Antibody changes at a helical surface of a ferritin/DPS protein

The starting design is an antibody Fv modelled against a mostly helical patch of its target, a ferritin/DPS domain-containing protein from Rhodospirillaceae. All structures and shifts in binding described here are computed, and none has been checked by experiment.

Target sequence: MSKRSNQDVATALGVLLADSYILALKTQNYHWNVVGSDFVQLHQLFGDQYEALSGAVDEVAERIRALGFPAPASFGEFTDRASVKSTAGHPPARDMITALRDDHLTVAKSAYAVIKAAESASDDSSADLATGRVTEHEKAAWMLTALLG

Starting design: VH: EVQLQESGPSLVKPSQTLSLTCSVTGDSVTSRDWSWIRKFPGNKLEYMGYIDKGGSATYHPSLKSRISITRDTSKNQYYLQLNSVTTEDTATYYCARKDGRYWGQGTSVTVSS VL: DIVLTQSPATLSVTPGDSVSLSCRASQSILRRLHWYQQKSHESPRLLIKYADIRVSGIPSRFSGSGSGTDFTLSINSVETEDFGMYFCQQSYGSPSTFGGGTKLEIK

Predicted complex (target, then binder):
Amino acid sequence: MSKRSNQDVATALGVLLADSYILALKTQNYHWNVVGSDFVQLHQLFGDQYEALSGAVDEVAERIRALGFPAPASFGEFTDRASVKSTAGHPPARDMITALRDDHLTVAKSAYAVIKAAESASDDSSADLATGRVTEHEKAAWMLTALLG
Amino acid sequence: EVQLQESGPSLVKPSQTLSLTCSVTGDSVTSRDWSWIRKFPGNKLEYMGYIDKGGSATYHPSLKSRISITRDTSKNQYYLQLNSVTTEDTATYYCARKDGRYWGQGTSVTVSS
Amino acid sequence: DIVLTQSPATLSVTPGDSVSLSCRASQSILRRLHWYQQKSHESPRLLIKYADIRVSGIPSRFSGSGSGTDFTLSINSVETEDFGMYFCQQSYGSPSTFGGGTKLEIK
């Protein structure tokens, strides 16, 4: 296993970390700001998804550290690396649901990129972690899609 | 290097219990999810179930009344128990890591009188 | 159960030919489709995971594509060691299921 291959895995994990952190904050924004007839269920769902994303951030960052690389840990670094857009404002509830669904699918793509890099590096542990992230993001996207009817 | 090895009887009588062991080396039964899969005569594969990192098992619905998958973390082994077998349970049985990367050699089990 | 239908059932080719094997799911399984090779008296060997991610150690002549319900395994310039059975597996639904297989044989 080459040092270059480990760096490629850490770089891919860095993108996944940035996406996860930005999505966590975005989900928390919508948890705080959602209004409408579905408030109770959306407030709960967004809260639960935020909590899950917060745990995932820690796991991903610690995997980067375990590979021997510094974890990015500033808003500038996250903004520079992420595929998920950091957004301000509080759109209507259905637009919140649509945005989060699309963002979970975007983060799932970042997790697939980790799996691909980990495969090339023979890094079973990073591949396993990223596979778990894919599963959780696709599940979250399915649940959000179901709300759109 | 991760290696899996099935062991157990090659012949079991109908109505008896089939018990198989998978011995794992190079990896830990508590670090991954681990599966049992069987291949029937005629090349049909069936995913029987798996045990997750935490020790919870998930089973094929058609088998759940008579299947058990367990583990022994001190021996780094996991097990298949299939109760009340019939001739339709005749197959080659494989243990495998759930990601499909590592498989045992397979063990042929015949159910007959 | 999610049914995976593989076609053709048998594919007879000469070494050097390029081939495509099809796997069709009865409902969308996103990208959770995996390809295995199994030769006589051997265990299945994972070739491709998640539709298009080639497993380390698998020759570059193997590639996968597709998403949703339609998936393809491509073998560019078949070699003599490639003959055997090929299975697809889905890990989207519970239970996980396998296709019926495609036999790749020498013409």

Binder residues are marked HC (heavy chain) or LC (light chain) and numbered sequentially along each chain; unmarked residues belong to the target.

Much of the starting interface pairs basic binder side chains with acidic target ones. Salt bridges join HC Lys53 to Asp128, HC Arg97 to Asp124, HC Arg101 to Glu119 and Asp124, and LC Lys49 to Glu119. In CDR-L1, LC Leu30 rests against Glu138, while LC Arg32 pairs with that glutamate and hydrogen-bonds to Thr135. In CDR-L2, LC Tyr50 lies against Tyr112, Ile115 and Thr131, and LC Ile53 against Ile115 and Lys116. LC Val55 and LC Ser56 both touch Glu119, the latter adding a backbone hydrogen bond.

1. Q: Is the LC p.Leu30Gly + LC p.Ile53Phe variant expected to keep, gain or lose binding to the target? A: It is likely to lose a great deal, so the starting design stays. Glycine removes the side chain that meets Glu138, and phenylalanine puts a larger ring where isoleucine fits against Ile115 and Lys116. The variant cannot be placed reliably on the target, and either change could be responsible.

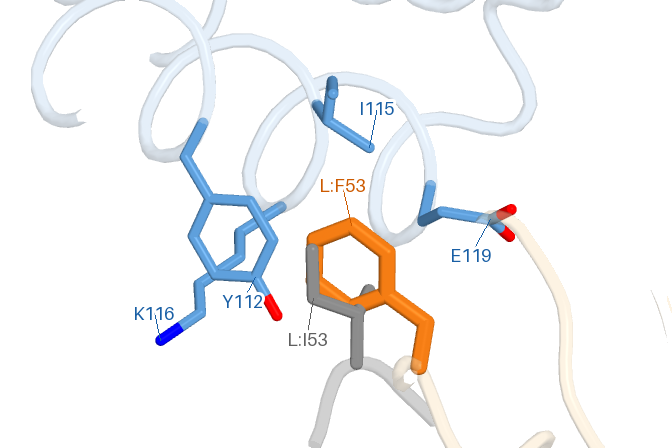
LC p.Ile53Phe with target Tyr112, Ile115, Lys116 and Glu119, showing the old side chain in gray, the new one in orange and the target residues in blue. These views use one predicted model apiece and draw its polar contacts as dashes; the text counts only contacts that most of the models share.

2. Q: What happens to affinity when LC p.Lys49Tyr is introduced? A: Predicted affinity falls sharply, and the change is dropped. The framework lysine forms a salt bridge with Glu119, whereas the tyrosine variant finds no dependable binding position. Losing the charge, accommodating the ring or both may be the cause.

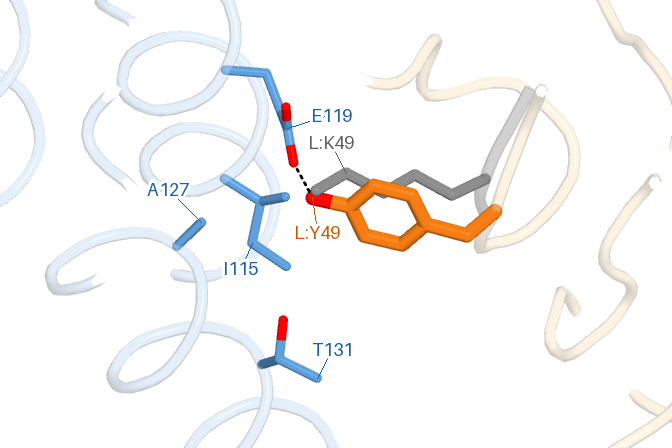
LC p.Lys49Tyr with target Ile115, Glu119, Ala127 and Thr131.

3. Q: Which better describes the LC p.Ser56Tyr variant: a stronger binder than the running best, or a weaker one? A: A stronger binder by prediction, and it becomes the running best. The backbone hydrogen bond to Glu119 survives, while packing shifts from Glu119 to Ser122 in a target loop. Elsewhere, HC Arg32 settles against Asp128 and LC Leu30 leaves Glu138. The longer reach of tyrosine plausibly contributes to the gain.

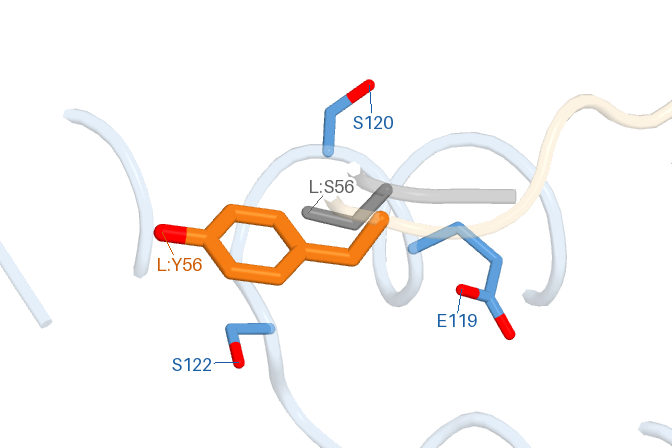
LC p.Ser56Tyr with target Glu119, Ser120 and Ser122.

4. Q: Should we expect LC p.Tyr50Phe to keep, gain or lose binding? A: It is likely to gain binding, and it is carried forward. In the running best, the tyrosine touches Tyr112 and Thr131 but no longer Ile115. Phenylalanine keeps those neighbors and recovers Ile115, suggesting that a ring without the hydroxyl sits better on this largely nonpolar patch.

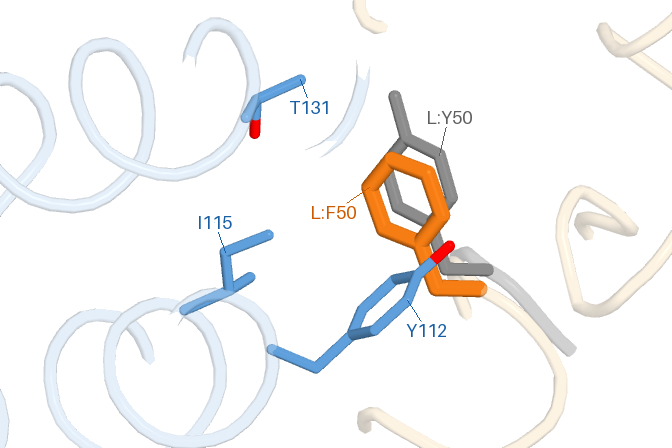
LC p.Tyr50Phe with target Tyr112, Ile115 and Thr131.

5. Q: How does affinity respond to LC p.Tyr56Lys? A: Computed affinity holds roughly steady, and tyrosine stays. Lysine retains the backbone hydrogen bond to Glu119 and trades packing against Ser122 for hydrogen bonds to Ser122 and the Ser120 backbone. Meanwhile, HC Arg32 loses a salt bridge with Asp124 and its contact with Asp128. The gains and losses may cancel.

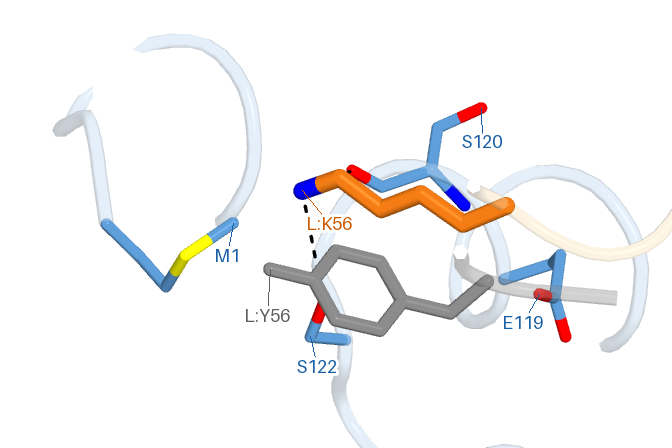
LC p.Tyr56Lys with target Glu119, Ser120 and Ser122.

6. Q: Is the HC p.Arg101Leu variant a stronger binder than the running best, or a weaker one? A: A weaker one, as modelled, so arginine remains. This CDR-H3 residue forms salt bridges with Glu119 and Asp124, which leucine only grazes. A shorter, uncharged side chain probably has little to offer these carboxylates.

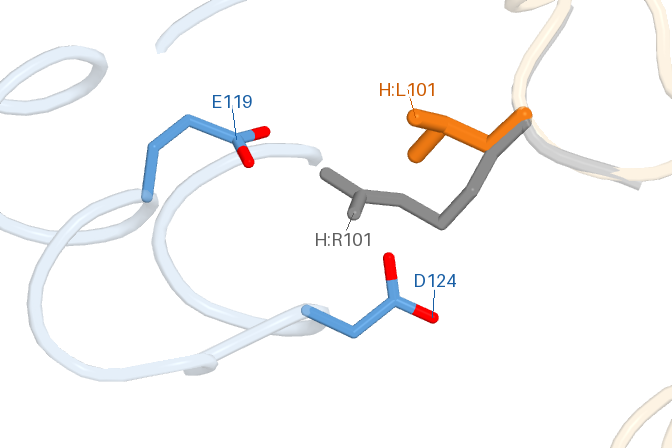
HC p.Arg101Leu with target Glu119 and Asp124.

7. Q: Would HC p.Asp99Ser be expected to keep, gain or lose binding? A: It is likely to lose binding and is set aside. The aspartate lies near the similarly charged Asp124, so removing it might seem helpful. Yet serine makes no lasting target contact, and HC Arg32 comes away from Asp128. The aspartate may help position nearby binder side chains, though the contacts do not establish this.

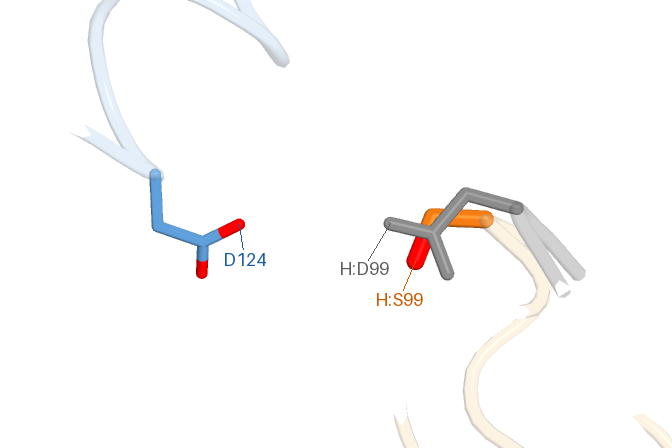
HC p.Asp99Ser with target Asp124.

8. Q: What happens to affinity with LC p.Arg32Gly + LC p.Tyr56Arg? A: Predicted affinity rises, and both changes enter the running best. LC Gly32 gives up the hydrogen bond to Thr135 and the salt bridge with Glu138, and HC Arg32 loses its hold on Asp124 and Asp128. LC Arg56, however, keeps the backbone bond to Glu119, lies along Glu119 and Ser122, hydrogen-bonds to Ser122 and forms salt bridges with Glu119 and Asp124. This network may outweigh the losses, but neither change is tested alone, so the credit belongs to the pair.

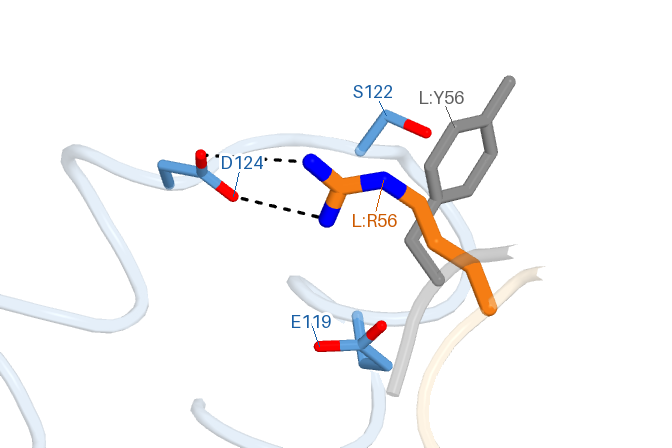
LC p.Tyr56Arg with target Glu119, Ser122 and Asp124.

9. Q: Does LC p.Val55His make a stronger binder than the running best, or a weaker one? A: A weaker one is predicted, and valine is retained. Valine now only brushes Glu119, whereas histidine presses against it and forms a hydrogen bond, and HC Arg97 gains packing with Asp124. But LC Lys49 loses its salt bridge to Glu119, and both it and LC Arg56 stop packing there. The new contact appears to displace more valuable ones.

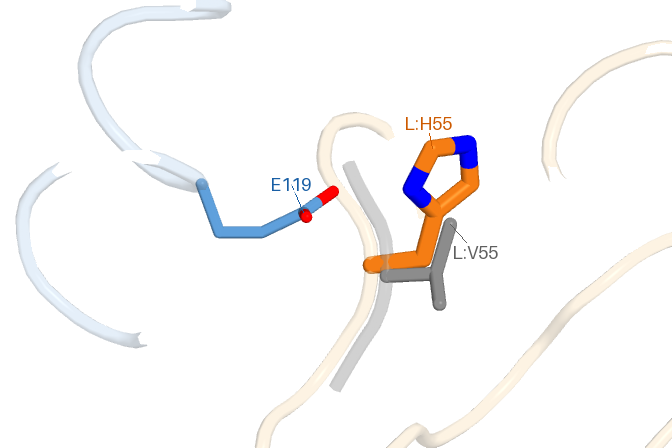
LC p.Val55His with target Glu119.

10. Q: Is LC p.Val55Asn likely to keep, gain or lose binding? A: It is expected to lose heavily and is not adopted. Asparagine, like valine, hardly reaches Glu119, and the only other difference is that HC Asp99 no longer sits close to Asp124. These contacts do not explain the loss. Valine may support the shape of CDR-L2 in a way that neither polar replacement does.

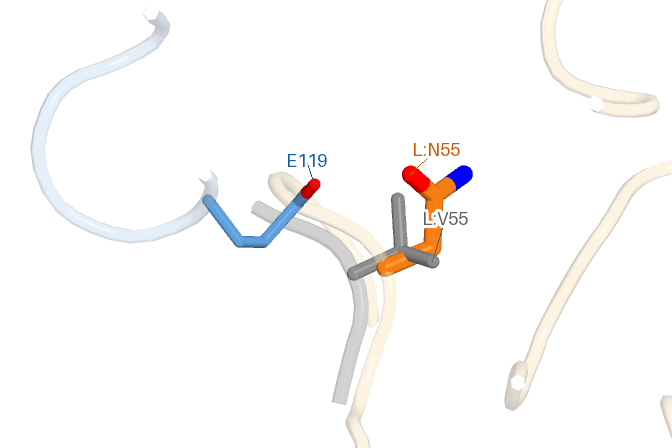
LC p.Val55Asn with target Glu119.

11. Q: What becomes of affinity when LC p.Phe50Ile + LC p.Ile53Trp is introduced? A: Modelled affinity falls steeply, leaving the running best unchanged. LC Phe50 covers Tyr112, Ile115 and Thr131, while LC Ile53 meets Ile115, Lys116 and Glu119. With both replaced, no trustworthy arrangement of the complex emerges. Isoleucine may cover too little surface, or tryptophan may crowd the helix; this variant cannot separate the effects.

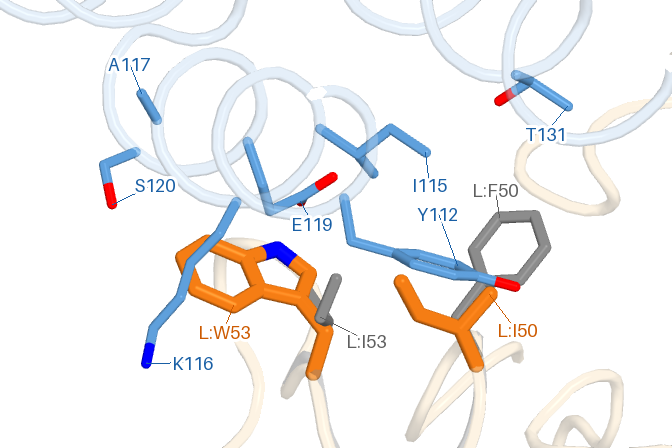
LC p.Phe50Ile + LC p.Ile53Trp overlaid on the earlier design's pose, with target Tyr112, Ile115, Lys116, Glu119 and Thr131.

12. Q: Which fits the LC p.Ile53Asp variant: stronger than the running best, or weaker? A: Far weaker by prediction, so isoleucine stays. Aspartate could in principle pair with Lys116, but the variant has no well-defined placement on the target. It probably sacrifices nonpolar contact with Ile115 while bringing a negative charge close to Glu119.

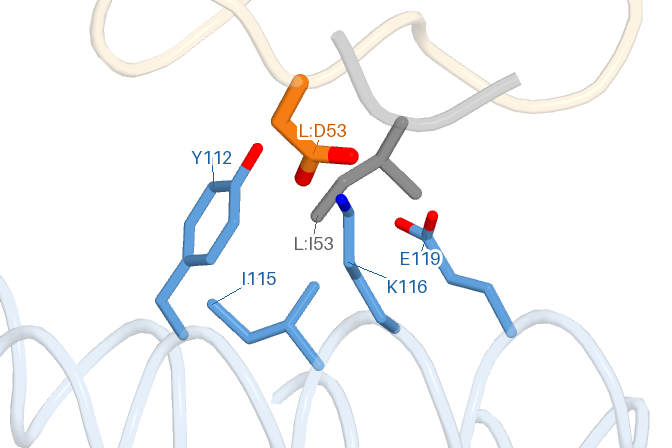
LC p.Ile53Asp with target Tyr112, Ile115, Lys116 and Glu119.

13. Q: Is the LC p.Arg54Tyr variant expected to keep, gain or lose binding? A: It is likely to keep about the same binding, and the running best stands. Both residues only skim Glu119, and the loss of packing between LC Ile53 and Glu119 has little apparent cost. This side chain seems peripheral to the interface.

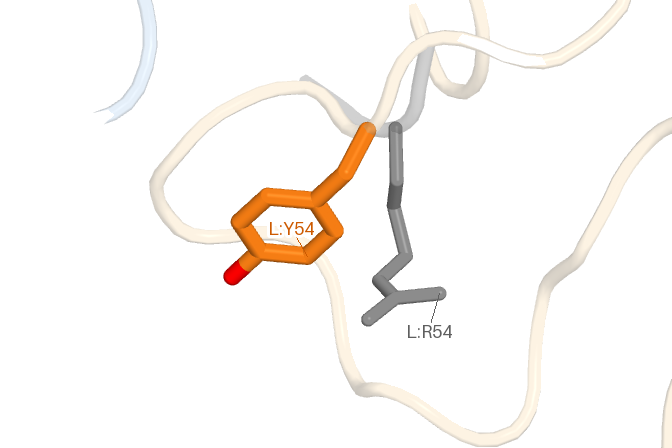
LC p.Arg54Tyr, with no target residue near enough to be drawn.

14. Q: What does LC p.Phe50Val do to affinity? A: Computed affinity drops greatly, and phenylalanine is kept. Without the ring spanning Tyr112, Ile115 and Thr131, the binder's position becomes uncertain. Valine is hydrophobic too, so the position seems to need aromatic size and shape, a reading that also fits the tyrosine and isoleucine results.

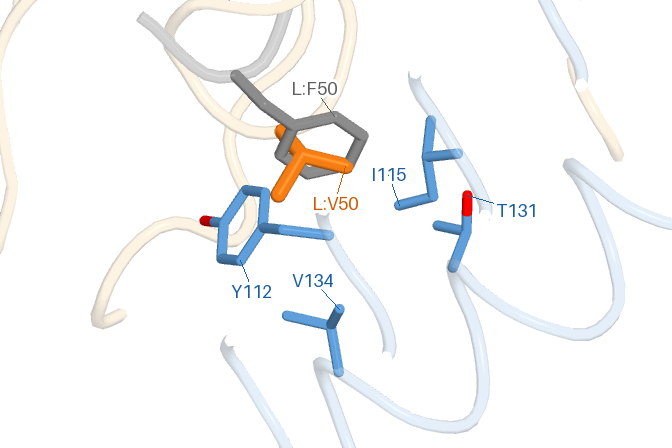
LC p.Phe50Val with target Tyr112, Ile115, Thr131 and Val134.

The best design overall is variant 8, which differs from the start by LC p.Arg32Gly + LC p.Tyr50Phe + LC p.Ser56Arg. It is predicted to bind far better than the starting design, and its interface is modelled with confidence.

Final design: VH: EVQLQESGPSLVKPSQTLSLTCSVTGDSVTSRDWSWIRKFPGNKLEYMGYIDKGGSATYHPSLKSRISITRDTSKNQYYLQLNSVTTEDTATYYCARKDGRYWGQGTSVTVSS VL: DIVLTQSPATLSVTPGDSVSLSCRASQSILRGLHWYQQKSHESPRLLIKFADIRVRGIPSRFSGSGSGTDFTLSINSVETEDFGMYFCQQSYGSPSTFGGGTKLEIK

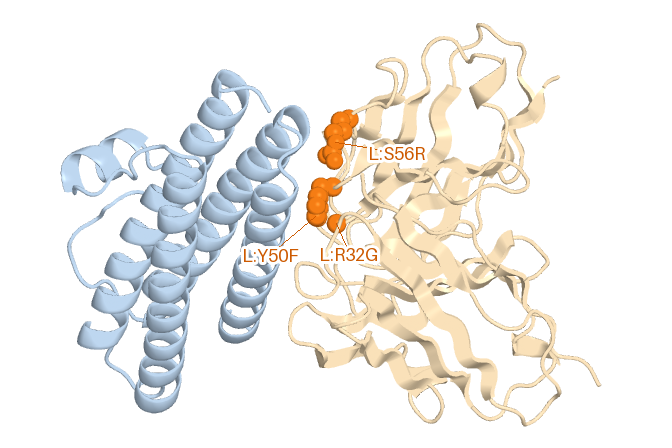
The whole final complex, with the target in pale blue, the binder in pale orange and the side chains that differ from the start as orange spheres.

Against this target, the predictions favor positive charges facing Glu119, Asp124 and Asp128, supplied by LC Lys49, LC Arg56, HC Lys53, HC Arg97 and HC Arg101. Beside them, they favor nonpolar packing around Ile115: an aromatic ring at LC 50, preferably phenylalanine, and an aliphatic side chain such as isoleucine at LC 53. The salt bridge to Glu138 appears dispensable, at least when LC Arg56 is present, and LC 54 tolerates tyrosine.

The predictions argue against neutral replacements for LC Lys49 or HC Arg101, a small branched residue at LC 50, an acid at LC 53 and polar substitutes for LC Val55. They also favor keeping HC Asp99 despite its acidic neighbor. A new hydrogen bond to Glu119 appears to be a poor trade if it costs an existing salt bridge.